Side-chain swaps in a minibinder against a Vibrio DUF4832 protein

The target was a DUF4832 domain-containing protein from Vibrio, possibly just one domain of it: MDWAIAQHASTLNLKSHVVPTQYRDLLDDALAQIGYRLRVDTLVHPAELTPGATMTVQALLVNEGNAPPYQHHYLAYRLVNEDEETAFFNVSTADVMRWLPGEHATSSSFTLPETIPTGHYYLELALVDRHAEAEVNLANEGLQASGWYRLSDVTIR

The starting design was an 86-residue minibinder: SRSLDQLGVTFEQDDGGYQRLRQVYRDEDSGEPFIISFSLPDPSALDRPELEAAFARRRRRIQKFPPEDREILLAVLDEVRERVLQ

The predicted pose of the binder on its target:
Amino acid sequence: MDWAIAQHASTLNLKSHVVPTQYRDLLDDALAQIGYRLRVDTLVHPAELTPGATMTVQALLVNEGNAPPYQHHYLAYRLVNEDEETAFFNVSTADVMRWLPGEHATSSSFTLPETIPTGHYYLELALVDRHAEAEVNLANEGLQASGWYRLSDVTIR
Amino acid sequence: SRSLDQLGVTFEQDDGGYQRLRQVYRDEDSGEPFIISFSLPDPSALDRPELEAAFARRRRRIQKFPPEDREILLAVLDEVRERVLQ
């Protein structure tokens, strides 16, 4: 069944204006199964920062699937302290709906608050919708209950 | 698979039989430390030609980065490759 849905979704069913509303959740699930599979392949970022500094994160993601995502989602970054409190959050301009199968490099720069406490932080990534909700899975380990992926860390000193 | 952690390189499990390989690298001019990480197939799961192909693929991917970052990224990748294949 899943294979048959995947085959038909790759051809015509995605473009039908006649898809009834009651089937949209099923169609969305089928698209996720045959669509995209995004992996964070490469990250480059400062290991240490001071409060108020600009943090630049270079990321390369690979879409190992057969299609780009069908909905607008954006690559977002956050810093979470060891008490699981978010101290900083930023949504980049990288809309993954344009990411055809293959490699996609992006650079994001953001300025930390001058009031950010010093200490150790986890660097977490997510694909967020227009409401900043982390709904899309990455093909990486490190998934937190929040829907964010803990992929690295930084020290603020 | 912890063979590279002695130089700041660590392995973390990743999805689909991948491992995230992380290294701290210092910019020689500024002295500022950076973290560079790659998602690589588990070396224990690949033969030598497959592993070489995985590294060659990453070298190609580095061309997607801004030119000013490529030299550092290639140097880190080559160091990682040398340690994995040694």

Every structure and every effect on binding described here was predicted by computer, not measured.

The first trial swapped arginine 61 to lysine, in the binder's first helix, and ranked worse than the starting design. Arg61 had lain against the target's Leu60 and formed salt bridges with its Asp41 and Glu103. With lysine, the binder could not be placed reliably on the target. Since the charge was unchanged, arginine's broad, branched tip may be what allows it to reach both acids.

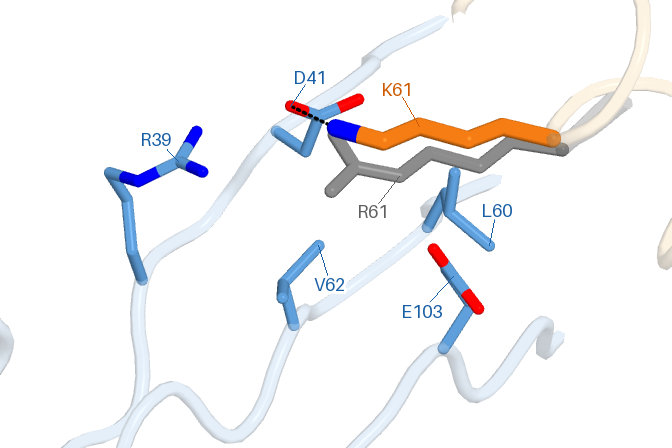
Arginine 61 to lysine near target Asp41, Leu60 and Glu103, with the old side chain gray, the new one orange and target residues blue. Throughout, dashed lines are the polar contacts of just the one model drawn; the text follows the consensus of the predictions, so the two can differ.

Phenylalanine 34 to leucine, in the third strand, scored about level with the parent, meaning the best design so far. The ring had rested on the target's Pro46, whereas leucine only grazed that residue and its neighbors. The ring's contact apparently contributed little, and the parent stayed unchanged.

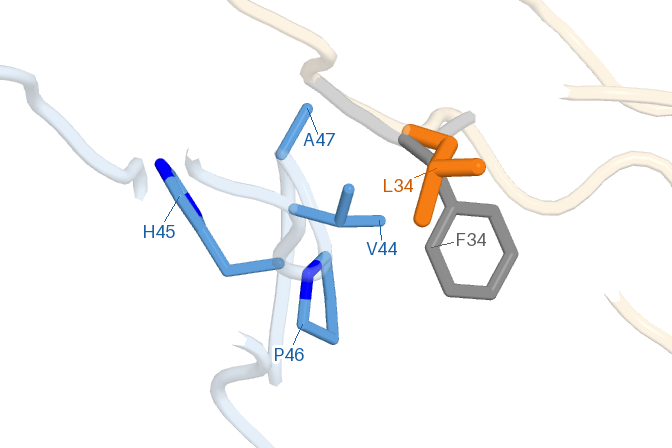
Phenylalanine 34 to leucine, beside target His45, Pro46 and Ala47.

The next trial paired tyrosine 18 to arginine, in the second strand, with isoleucine 35 to asparagine, in the third, and was predicted to be neutral. Arg18 still lay against the target's Arg39, but now brought like charges together. Asn35 kept isoleucine's contacts with target His45 and Ala47 and added a hydrogen bond to the backbone of target Asp153. A loss may have offset a gain, or neither swap mattered much. Neither was kept.

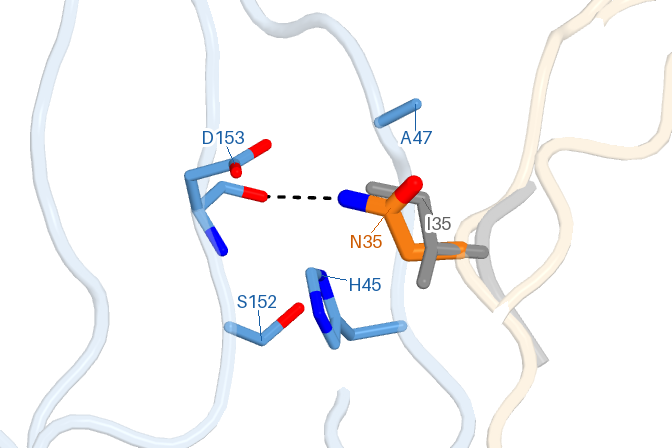
Isoleucine 35 to asparagine, with target His45, Ala47, Ser152 and Asp153.

With arginine 58 to glutamine, in the first helix, computed binding went up. A salt bridge to the target's Asp41 became a hydrogen bond, while the binder's Asp69 lost its hydrogen bond to the target's Gln58. Those changes do not obviously explain a gain. Perhaps, with the binder's Arg61 already paired with that aspartate, a neutral donor eased the crowding of positive charge. This design became the parent.

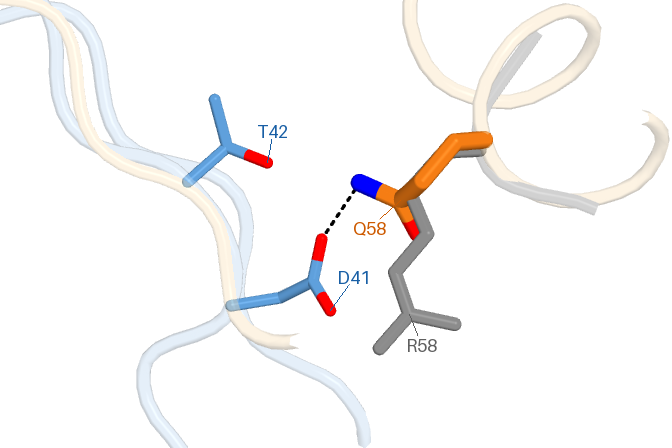
Arginine 58 to glutamine, next to target Asp41 and Thr42.

Swapping lysine 64 to glutamine, farther along that helix, left the ranking about where it was. Lysine had leaned on the target's Leu60 and Glu103. Glutamine stayed against the leucine and hydrogen-bonded to the glutamate, so a positive charge seemed unnecessary here. The parent retained lysine.

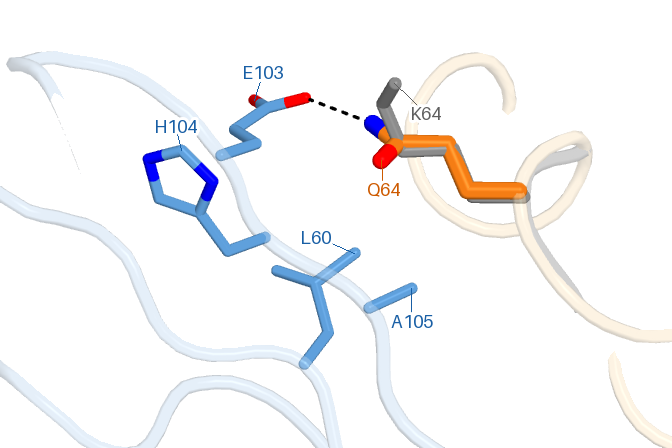
Lysine 64 to glutamine, near target Leu60 and Glu103.

Lysine 64 to arginine also scored about even with the parent and was set aside. Arginine preserved the contact with target Leu60 and hydrogen-bonded to the backbone of target Glu103. Lysine, glutamine and arginine all have a hydrocarbon stem that can rest on a leucine, which may be why they were interchangeable.

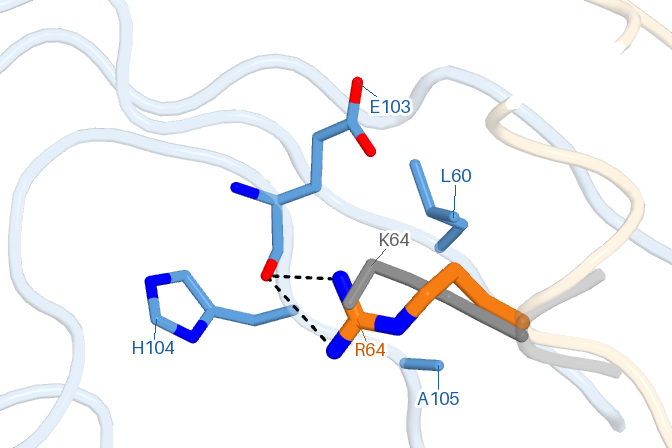
Lysine 64 to arginine, near target Leu60 and Glu103.

Serine 39 to lysine, in the third strand, together with phenylalanine 65 to leucine, in the loop between the helices, ranked far worse. The binder's Ser39 had paired its backbone with target Asp41 and hydrogen-bonded to the backbone of target Val40, while its Phe65 had covered the target's Thr42, Gln58 and Leu60. The variant had no dependable predicted placement. A long, positive lysine may fit poorly near the target's Arg39, or leucine may be too small to replace the ring, but the trial could not separate these possibilities.

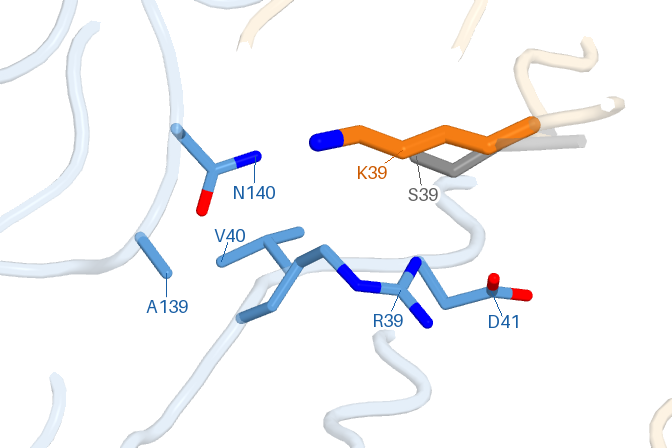
Serine 39 to lysine, with target Arg39, Val40 and Asp41.

Combining aspartate 14 to leucine, in the first strand, with tyrosine 18 to arginine was predicted to impair binding. Asp14 had hydrogen-bonded to the target's Asn140 and the backbone of its Glu141, whereas leucine simply rested against Glu141. Arg18 gave up tyrosine's hydrogen bond to target Glu64 and sat beside the positive target Arg39. The binder's Asp15 also shifted its contacts, losing a salt bridge to target Arg37. Because Arg18 had appeared in a neutral pair earlier, Leu14 is the likelier cause, though neither swap was tested alone.

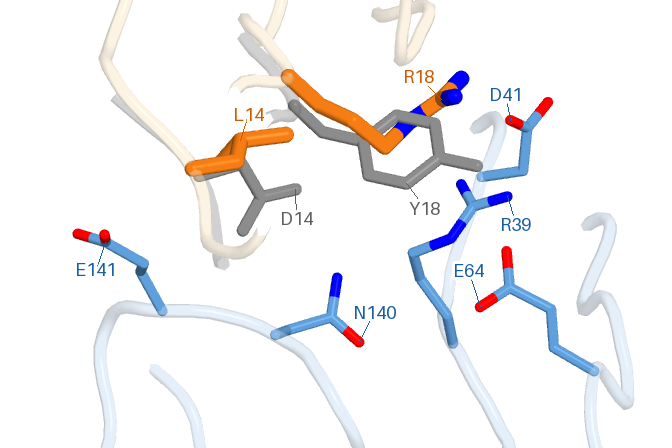
Tyrosine 18 to arginine and aspartate 14 to leucine, with target Arg39, Glu64, Asn140 and Glu141.

A design carrying aspartate 15 to asparagine, in the first strand, and phenylalanine 38 to valine, in the third, scored far below the parent. Asn15 stayed against the target's Ala139 and Asn140 but could not form the salt bridge with its Arg37. Val38 scarcely reached target Thr42, where the ring had sat, and the binder's Pro66 lost contact with target Gln58. The missing charge, the missing bulk or both could account for the drop.

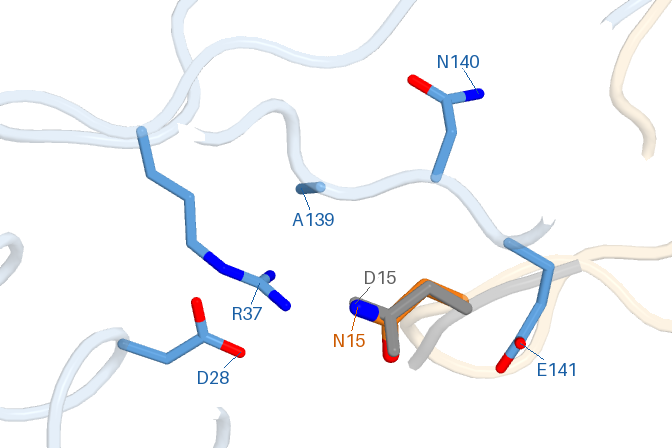
Aspartate 15 to asparagine, among target Arg37, Ala139, Asn140 and Glu141.

Isoleucine 36 to valine, in the third strand, was predicted to be neutral and was not carried forward. Both side chains touched the target's Val44, so isoleucine's extra carbon seemed dispensable. A new contact between the binder's Phe65 and target Ala59 brought no evident benefit.

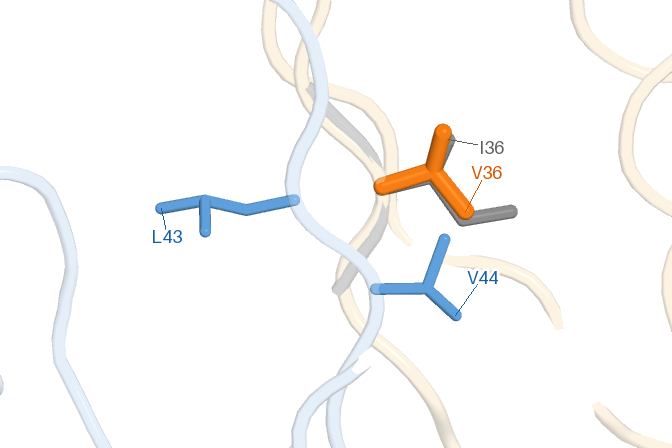
Isoleucine 36 to valine, beside target Leu43 and Val44.

Glutamine 23 to alanine, in the second strand, and isoleucine 35 to serine were together predicted to improve binding. Position 23 had no consistent contact with the target before or after. Ser35 kept the backbone pairing with target His45, let go of target Ala47 and hydrogen-bonded to target Ser152, while the binder's Ser39 gained a hydrogen bond to target Arg39. A small hydroxyl may suit this polar spot, although alanine could have helped indirectly through the binder's fold. Both swaps passed into the new parent.

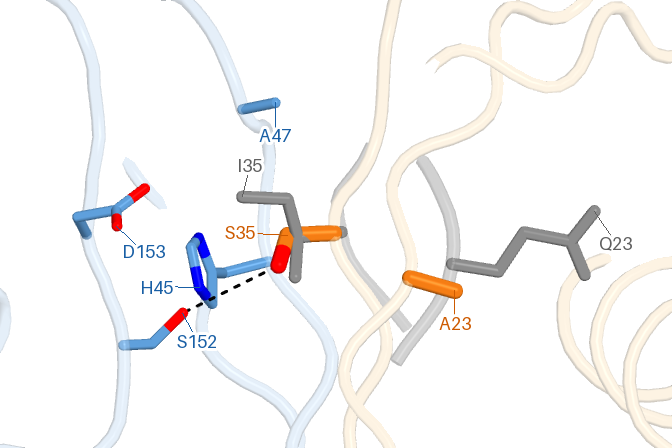
Isoleucine 35 to serine and glutamine 23 to alanine, with target His45, Ala47, Ser152 and Asp153.

Lysine 64 to glutamine came up again on this parent, and computed binding hardly moved. As before, glutamine touched target Leu60 and hydrogen-bonded to target Glu103, apparently an even trade for lysine's contacts. Lysine stayed.

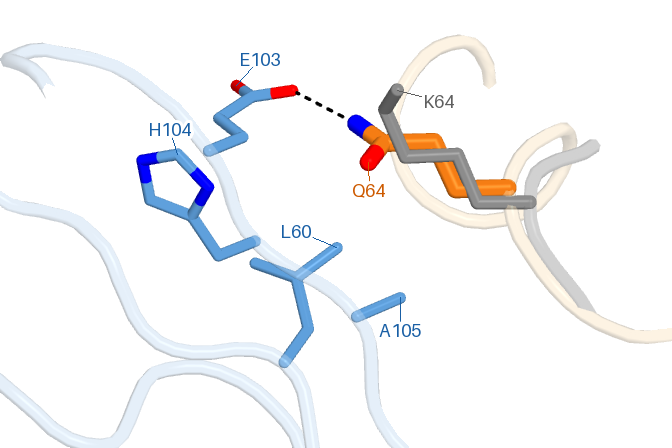
Lysine 64 to glutamine, alongside target Leu60, Glu103, His104 and Ala105.

Isoleucine 36 to histidine ranked better and became part of the parent. Histidine lay against target Val44 just as isoleucine and valine had, so that contact alone does not explain the gain. The differences appeared nearby. The binder's Arg22 added hydrogen bonds to target Ser152 and the backbone of target Asp153, and its Ser37 bonded further with the backbone of target Leu43. The flat ring may have let the strands settle more favorably against the target.

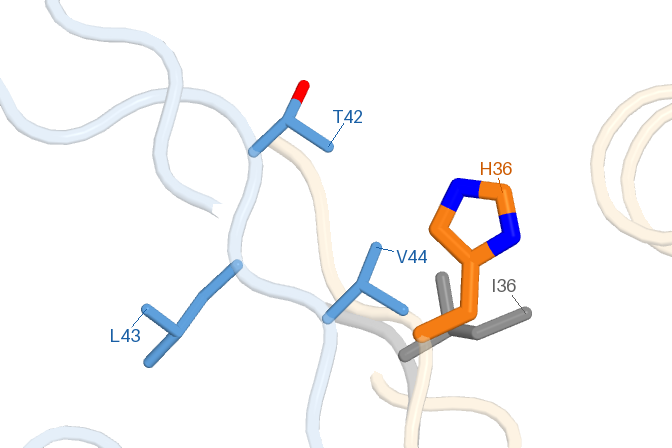
Isoleucine 36 to histidine, with target Thr42, Leu43 and Val44.

After aspartate 15 to proline, computed binding went down. Proline touched the target's Ala139, Asn140 and Glu141 and removed a negative charge from beside that glutamate, but the binder's neighboring Asp14 lost its hydrogen bond and packing with target Asn140. Proline restricts the backbone and may have pulled Asp14 out of position.

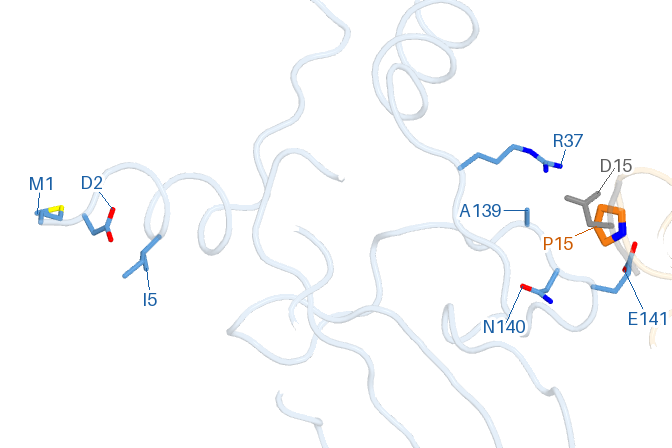
Aspartate 15 to proline, near target Arg37, Ala139, Asn140 and Glu141.

Aspartate 69 to phenylalanine, in the second helix, was predicted to be deleterious. A hydrogen bond to the target's Gln58 gave way to simple packing against it. Elsewhere, the binder's Phe34 gained contact with target His45 and Pro46, but its Ser37 lost the recently added bond to target Leu43. The bulky ring may have shifted the interface, suggesting that a small polar partner suits this glutamine better.

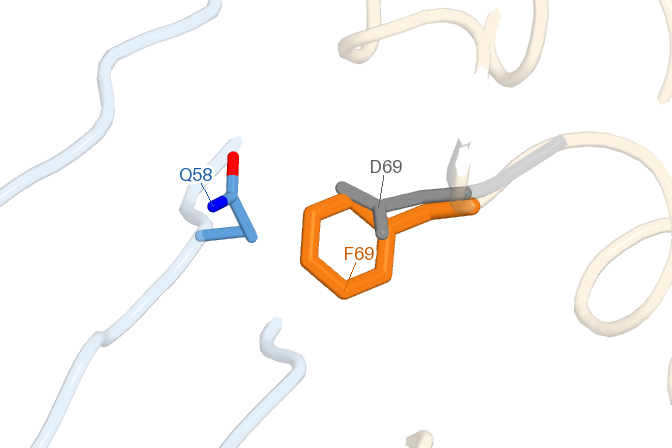
Aspartate 69 to phenylalanine, beside target Gln58.

Histidine 36 to alanine, combined with lysine 64 to glutamine, scored below the parent. Alanine only brushed target Leu43 and Val44, while Gln64 made its familiar contacts. The binder's Arg20, Arg22 and Ser37 all lost hydrogen bonds to the target backbone, although its Ser39 gained contacts with target Val40 and Asp41. Since Gln64 alone had been neutral on earlier parents, removing the histidine ring is the more probable cause.

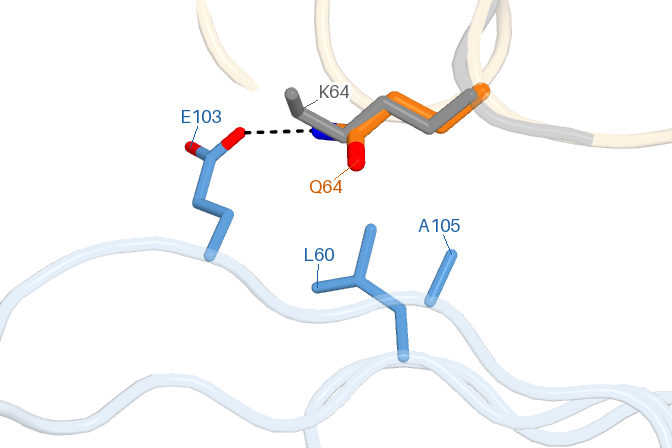
Lysine 64 to glutamine, with target Leu60, Glu103 and Ala105.

The best design overall carried arginine 58 to glutamine, glutamine 23 to alanine, isoleucine 35 to serine and isoleucine 36 to histidine. It ranked far better than the start, and its interface was predicted with confidence.

Its sequence was: SRSLDQLGVTFEQDDGGYQRLRAVYRDEDSGEPFSHSFSLPDPSALDRPELEAAFARQRRRIQKFPPEDREILLAVLDEVRERVLQ

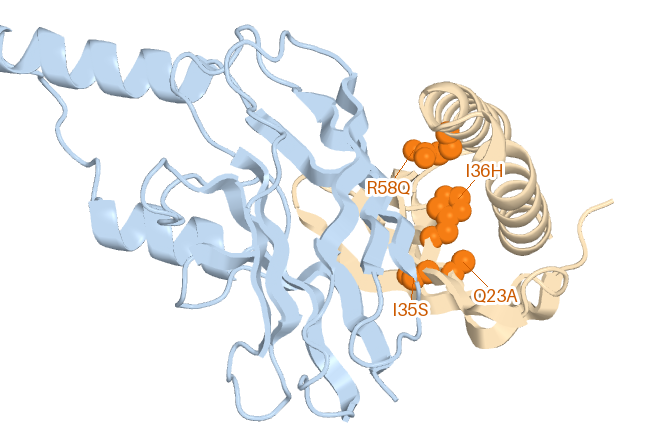
The whole final complex, with the target pale blue, the binder pale orange and side chains that differ from the start as orange spheres.

For this target, the predictions favor a binder strand that pairs backbone to backbone with the stretch from target Asp41 to Ala47, here through binder positions 33, 35, 37 and 39. Along that strand, they prefer histidine at 36 over isoleucine or valine. They also support serine at 35 and 39 and phenylalanine at 38, though that evidence comes from paired swaps.

Around the strand, the predictions favor arginine at binder position 61 to span target Asp41 and Glu103, neutral glutamine at 58, and a small polar residue such as aspartate at 69. Paired trials also argue for keeping the binder's Phe65 ring and its Asp14 and Asp15 beside the target's Asn140 loop. The binder's Arg20 and Arg22 supply further hydrogen bonds but were never varied, while position 34 accepted leucine and position 64 accepted each long polar side chain tried. The swaps to avoid are lysine at 61, proline at 15 and phenylalanine at 69, along with, less certainly, leucine at 14, asparagine at 15, lysine at 39 and smaller replacements for the rings at 36, 38 and 65.